The target was the restriction endonuclease type IV Mrr domain-containing protein from Wohlfahrtiimonas chitiniclastica, possibly a single domain of it.

Target sequence: MPSVNLFDVLALSNQATDKKLQEIILKLDECSSNELNYVACALLKALEYDSQIIDGVHDKGIDVIGFKDNHREVAVQCKAWNPKKATERINVKDVQAFKGCVLSSNYQYGLFITTHYFSDPALKEEDDRLMLIDRKALYSLLNRYFPSIMADCYYRETLKTLSTCPKCNSGNLLKLYAKSKRVYYHWCENCDERIFNFKNKAAE

Starting nanobody, numbered sequentially along the chain: EVQLVESGGGLVQAGGSLRLSCVASGITLSDNFMAWYRQPPGNERDWVATIDAIGTNYADSVKGRFTVSRDNAKNTLYLQMNSLEPEDTATYYCWDFFGEIWGQGTLVTVSS

Structure prediction before any mutation:
């Protein structure tokens, strides 16, 4: 059996998958408001902002803020609507209310993020200070700034028909790539067993 | 009706190159989130590459060897495969993520 040493496994871990972000992205269309706020924080961090979730009623329509040098610069509103269930798009009134809050509260930029789409009138509100990030734009930003996480999410999607771990008889085996050895192996997400010569059984 | 049709597969020796095509009909590819997947014989379908409006992303096993691109005028997605290895032997599929549509696949066989 070819062996994969601990450093190959640790290198994959140290190349730093944010597991919470992964789990949210895997089911992004169905995510909760809190989960989309977390995604917004991750995007702000990739843009070199510190962030804070302000899920309160004090700043109507603002869910997340971005800081640079202790200066509030970015206001974010998140609308987590399932695009396969929602029948209406984000309307212009919602966008106008957010835009007014950005201006009256002296934020330099506003980001309106949704897992769904904006109506045509709402899109006309976009300007150099207000960005509207719909489902397609959101996925593109995630792919640009979190390419390893996006790759891991797509890899897990292709393994939906998973084999059960032969050691613990309860965990699913995930097929992973050991970059330093250029080989595939199977890893049990339950008991951490690593299998390098796992032969697949007949396909279902 | 939406259709994705892959072509360009065939037999090639290790170290060789192939270019796969995926022609779309019934949808416009321009800003769509598209991907290539492959299914090795007797194995699960693996992700290969993605392309969207602003960038590309690759599986570690193909990075530096494969290039995904598209020609919006021809409504066609491409996969340029260089430095092919026997482990690249698979049926290759294009995938429209937002339409949730697979092509029928094109077989690539890399001989040692």
């Amino acid at each position: 059996m070819p062996s994969v040493n601990l450093f190959d496994v640790l290198a994959l871990s140290n190349q730093a998958t944010d597991k919470k972000l992964q789990e949210i992205i895997l089911k992004l269309d169905e995510c909760s408001s809190n989960e989309l706020n977390y995604v917004a924080c991750a995007l702000l961090k990739a843009l070199e902002y510190d962030s804070q979730i302000i899920d309160g009623v004090h700043d109507k329509g603002i869910d997340v803020i971005g800081f640079k040098d202790n200066h509030r610069e970015v206001a974010v509103q998140c609308k987590a609507w399932n695009p396969k269930k929602a029948t209406e798009r984000i309307n212009v009134k919602d966008v106008q209310a957010f835009k007014g809050c950005v201006l009256s509260s002296n934020y330099q930029y506003g980001l309106f993020i949704t897992t769904h789409y904006f109506s045509d009138p709402a899109l006309k509100e976009e300007d150099d200070r207000l960005m509207l990030i719909d489902r397609k734009a959101l996925y593109s930003l995630l792919n640009r700034y979190f390419p390893s996480i996006m790759a891991d999410c797509y890899y897990r999607e292709t393994l939906k028909t998973l084999s059960t771990c032969p050691k613990c008889n309860s965990g699913n085996l995930l097929k992973l790539y050991a970059k330093s050895k250029r080989v595939y192996y199977h890893w049990c997400e339950n008991c951490d067993e690593r299998i390098f010569n796992f032969k697949n059984k007949a396909a279902e | 009706e939406v259709q994705l049709v892959e072509s360009g597969g065939g037999l090639v020796q290790a170290g060789g190159s192939l270019r796969l095509s995926c022609v779309a009909s019934g949808i416009t590819l321009s800003d769509n989130f598209m991907a290539w997947y492959r299914q090795p014989p007797g194995n699960e379908r693996d992700w290969v590459a993605t392309i969207d409006a602003i960038g590309t992303n690759y599986a570690d096993s193909v990075k530096g060897r494969f290039t995904v691109s598209r020609d919006n005028a021809k409504n066609t997605l491409y996969l340029q495969m260089n430095s092919l290895e026997p482990e690249d032997t698979a049926t290759y599929y294009c995938w429209d993520f937002f339409g949730e549509i697979w092509g029928q696949g094109t077989l690539v066989t890399v001989s040692s």

All structures and changes in binding described here were computed, and none was measured.

The first design made the edit F97->D in the binder's CDR3. The starting nanobody, which served as the reference, could not be placed reliably on the target, so F97 had no known partners. Modeling suggested that, upon this edit, the binder lost affinity. The variant had no reliable placement either, leaving no contacts to explain why trading an aromatic ring for a charge fared worse. F97 was kept.

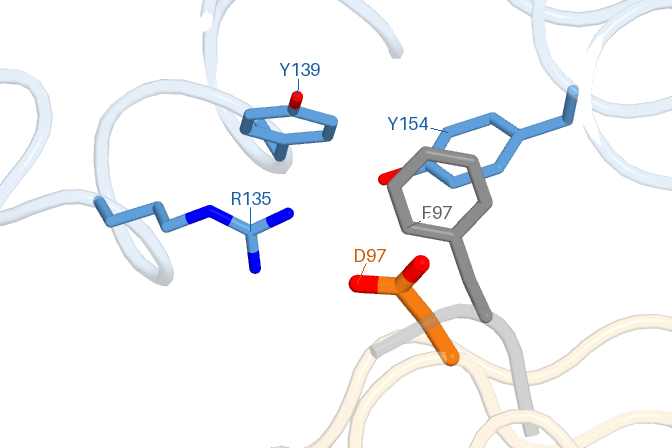
F97->D near target R135, Y139 and Y154, with the old binder laid onto the new pose; in all close-ups the old side chain is gray, the new one orange and the target's residues blue. Throughout, dashed lines are the polar contacts of just the one model drawn; the description keeps to bonds found in a majority of the models.

The next design tried D52->G in CDR2, where the aspartate likewise had no assignable contacts. The edit left the nanobody a stronger binder by prediction, and this design became the reference. The complex now took a definite pose, with G52 just grazing S140 on a target helix. Since glycine offered so little contact, the benefit probably came from removing bulk or charge, or from freeing the loop's backbone.

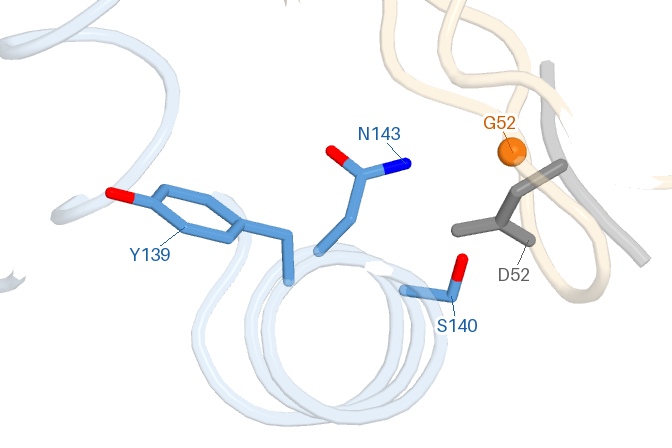
D52->G with target Y139, S140 and N143.

G52->L then put a branched, nonpolar side chain in place of that glycine and its faint contact with target S140. This edit was expected to weaken the complex greatly, and G52 stayed. The binder no longer had a dependable pose. With both aspartate and leucine faring worse than glycine, charge alone was an unlikely explanation. The position seemed to need either very little volume or a backbone shape that glycine adopts easily.

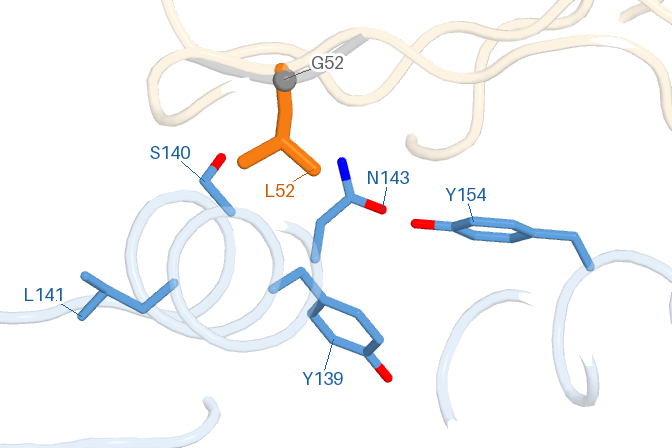
G52->L, laid onto the earlier design's pose, with target Y139, S140, L141, N143 and Y154.

Also in CDR2, I54->Y replaced an isoleucine that lay against the target's helical residues S140, L141 and R144. In the model, the binder gained a great deal of affinity, and the design became the reference. Y54 kept those partners, reached target A137, and hydrogen bonded through its backbone to S140 and R144. Binder F33 also gained contact with target S140, while binder N57 left target Y154. The broad ring probably covered this patch more fully and seated the loop better for hydrogen bonding.

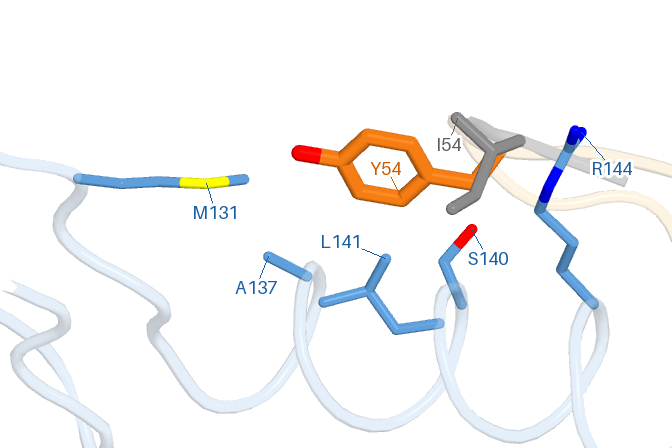
I54->Y with target M131, A137, S140, L141 and R144.

F98->W enlarged a CDR3 ring that rested on target R135, K136 and Y139. It made the nanobody a much weaker predicted binder and was dropped. No convincing pose remained. A phenyl ring can nestle between a tyrosine and the aliphatic stems of arginine and lysine, and the larger indole may not have fitted that space.

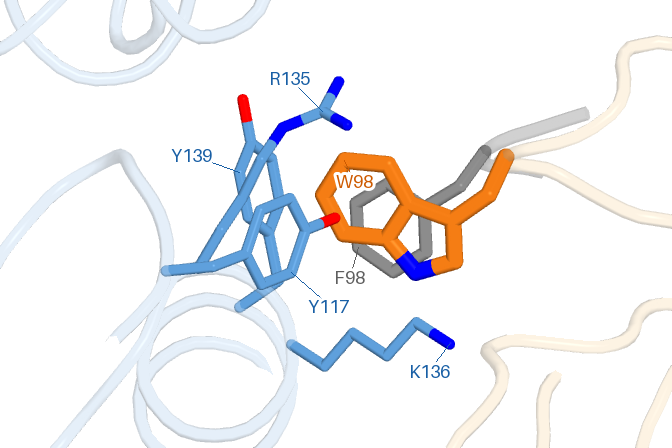
F98->W, laid onto the earlier design's pose, with target Y117, R135, K136 and Y139.

In CDR1, F33->Q changed a ring that touched target Y139, S140, N143 and Y154. The edit was expected to weaken the complex substantially, so the reference stood. Q33 stayed against Y139 and hydrogen bonded to Y154, but lost the other partners. Binder F97 gained contact with target Y154, and binder E44 lost its hydrogen bond to target H186. The new bond probably did not repay the cost of burying a polar amide between tyrosines.

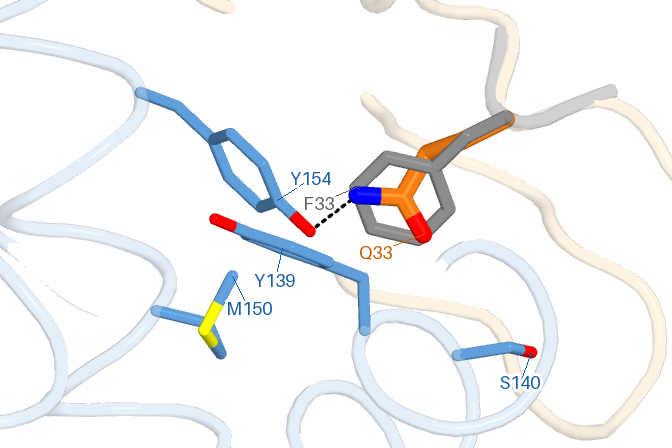
F33->Q, with the old binder laid onto the new pose, beside target Y139, S140, M150 and Y154.

E100->D shortened a CDR3 glutamate that formed a salt bridge with K84, in a target loop. Modeling suggested that the binder lost much of its affinity, and E100 was retained. D100 made no lasting contact and the pose shifted. The binder's framework also lost its grip at Y37 with target E157, at E44 with target H186 and at D46 with target K175. The charge was unchanged, so the missing methylene probably put the lysine out of reach.

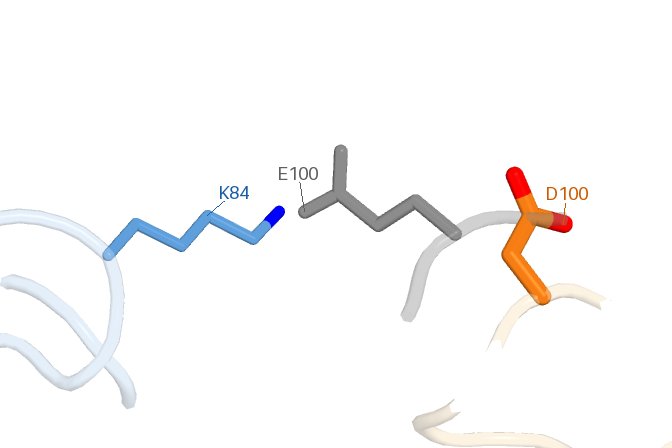
E100->D with target K84.

Y54->R exchanged the CDR2 tyrosine that covered target A137, S140, L141 and R144 and made backbone hydrogen bonds to S140 and R144. The result was predicted to be a far weaker binder and was not carried forward. It could not be placed with confidence. Arginine would have brought a positive charge next to target R144 and a flexible chain onto L141, either of which could have unsettled the loop.

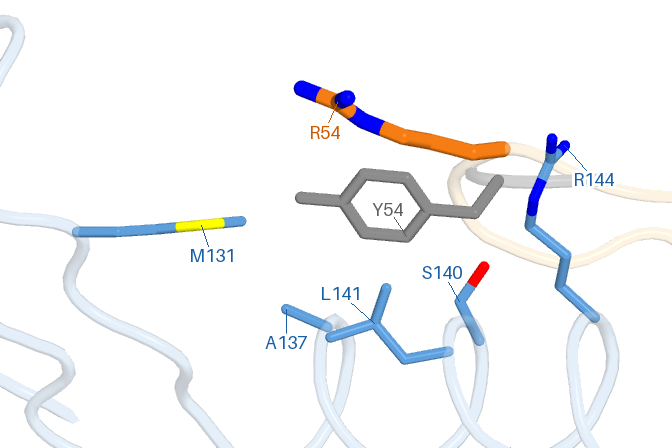
Y54->R, laid onto the earlier design's pose, with target M131, A137, S140, L141 and R144.

Y54->L put an aliphatic side chain on the same patch, from target A137 to R144. This edit was expected to weaken the complex sharply, and the tyrosine stayed. L54 still touched S140, L141 and R144 and kept the backbone bond to R144, but lost A137 and the bond to S140. Binder F33 left target S140 and binder N57 returned to target Y154, much as with the original isoleucine. Hydrophobicity alone seemed insufficient without the ring's size or flat face.

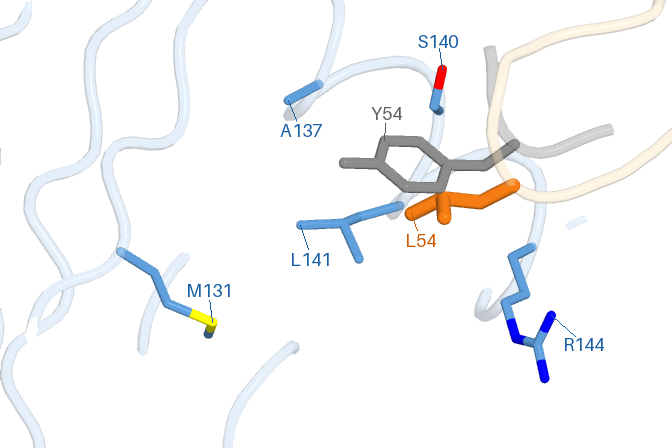
Y54->L with target M131, A137, S140, L141 and R144.

F33->N placed a short amide where the CDR1 phenylalanine met target Y139, S140, N143 and Y154. The computed affinity fell steeply, leaving the reference unchanged. N33 lost all those partners and instead hydrogen bonded to the backbone of target K136 in a shifted pose. Binder F97 again picked up target Y154, while binder Y54 came away from target R144. As with glutamine, a polar group appeared to be a poor substitute for nonpolar packing here.

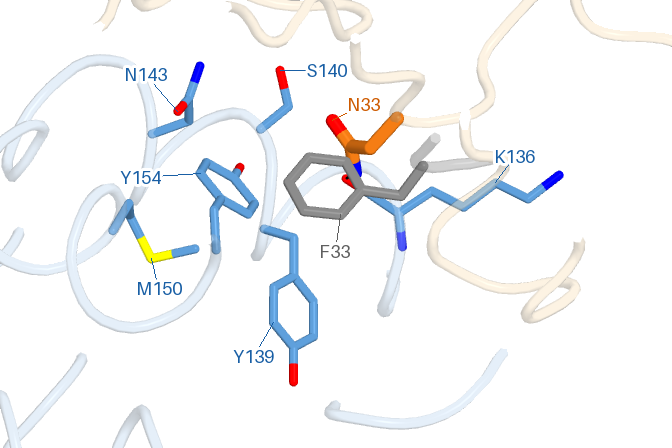
F33->N with target K136, Y139, S140, N143, M150 and Y154.

D31->Y altered a CDR1 residue whose backbone hydrogen bonded to target K136. By prediction, it left the nanobody a much weaker binder, and D31 was kept. The variant had no trustworthy pose. A backbone bond need not depend on the side chain, so the contacts did not explain this. Losing a negative charge near the lysine, or crowding the loop with a ring, were both possible causes.

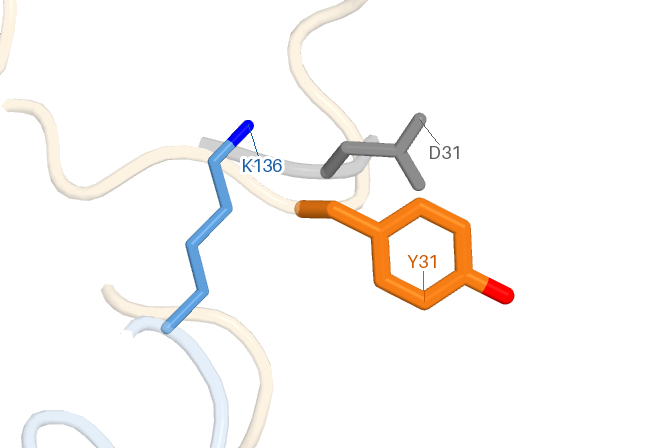
D31->Y, laid onto the earlier design's pose, with target K136.

F33->I swapped the ring lying against target Y139, S140, N143 and Y154 for a smaller, branched hydrocarbon. The edit was expected to strengthen the complex, and this design became the reference. I33 touched only Y139, and binder F97 gained target Y154. Hydrogen bonds were lost from binder N32 to target K136 and from the binder's Y54 backbone to target S140. The new F97 contact could not explain the gain alone, since both amide variants had it too. Isoleucine may have made room for F97 while keeping the site nonpolar.

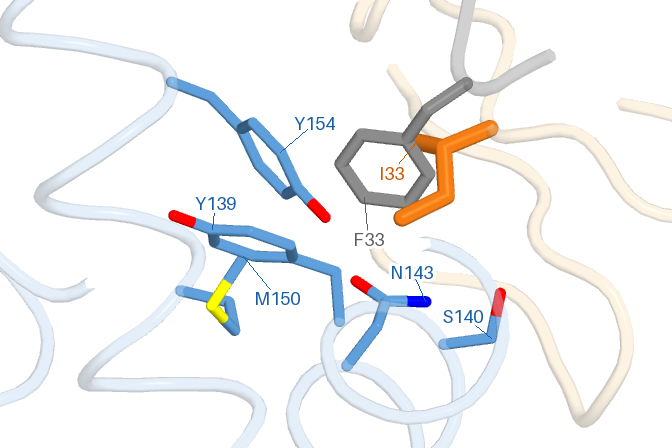
F33->I with target Y139, S140, N143, M150 and Y154.

Y54->G removed the CDR2 side chain that, in this reference, lay on target S140, L141 and R144. Modeling suggested a large loss of affinity, and the edit was discarded. G54 only brushed target S140, N143 and R144. Hydrogen bonds from the binder's A53 backbone to target S140 and from binder N57 to target N143 disappeared, as did the contact of binder Y37 with target Y154. The ring thus seemed to steady its neighbors as well as supply packing.

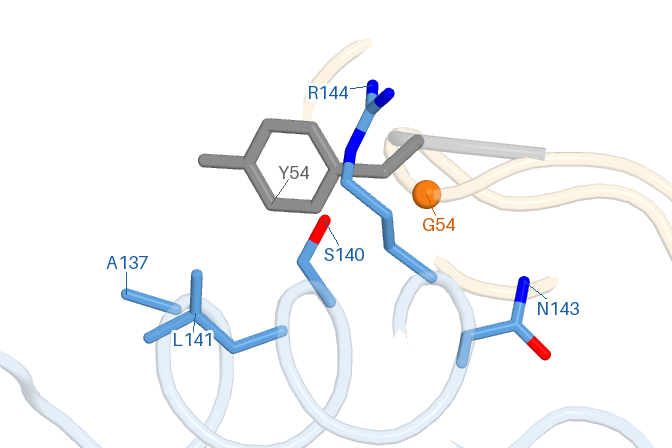
Y54->G with target A137, S140, L141, N143 and R144.

N57->L replaced a CDR2 asparagine that hydrogen bonded to target N143 and to the backbone of target P147, while also resting against that proline. It gave a far weaker predicted binder, so N57 remained. No reliable pose was found. Leucine is close to asparagine in shape but its side chain cannot hydrogen bond, which suggested that the polar links mattered more than the packing.

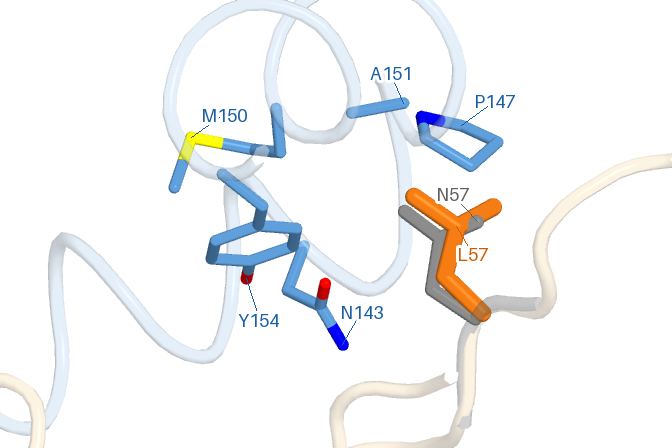
N57->L, laid onto the earlier design's pose, with target N143, P147, M150, A151 and Y154.

F97->E introduced a charge in place of the CDR3 ring that now spanned target Y139 and Y154. This edit was expected to weaken the complex considerably and was not kept. The binder again lacked a definite pose. A carboxylate would probably be costly to bury between the tyrosines and could not replace the ring's packing, consistent with the earlier result for aspartate.

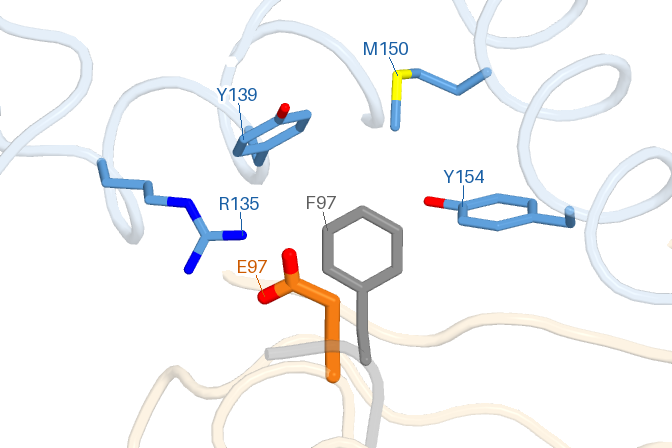
F97->E, laid onto the earlier design's pose, with target R135, Y139, M150 and Y154.

The best design overall carried D52->G, I54->Y and F33->I. It was predicted to bind far better than the starting nanobody and had a confidently modeled interface.

Final sequence: EVQLVESGGGLVQAGGSLRLSCVASGITLSDNIMAWYRQPPGNERDWVATIGAYGTNYADSVKGRFTVSRDNAKNTLYLQMNSLEPEDTATYYCWDFFGEIWGQGTLVTVSS

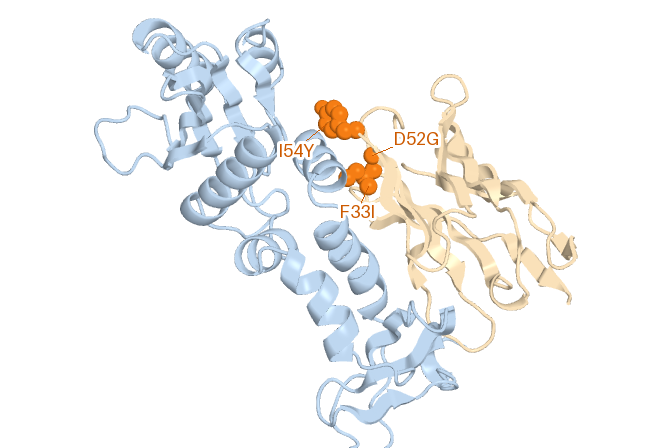
The whole final complex, with the target pale blue, the binder pale orange and the side chains that differ from the start as orange spheres.

The predictions favored a binder that covered the target's helical surface from R135 to T158 with closely sized side chains. In CDR2, that meant tyrosine at 54 over target S140, L141 and R144, glycine at 52, and asparagine at 57 to hydrogen bond with target N143 and P147. Around target Y139 and Y154, they favored nonpolar residues: isoleucine over phenylalanine at binder position 33, and phenylalanine at 97 and 98. Binder position 100 needed the length of glutamate to pair with target K84, and aspartate was preferred to tyrosine at 31.

The binder's framework also carried part of the modeled interface. Its Y37 and W47 lay on target Y154 and nearby helical residues, and W102 joined CDR3's W95 on target E157. Binder E44, D46, D60 and S61 met the target's strands at Y177, Y184 and H186. None of these binder positions was edited, so their preferences remained untested.

The predictions argued against a side chain at binder position 52, aliphatic residues, arginine or glycine at 54, amides at 33, acids at 97 and a larger ring at 98. Even modest swaps, such as leucine at 57 or aspartate at 100, were strongly disfavored where they removed a specific polar link to the target.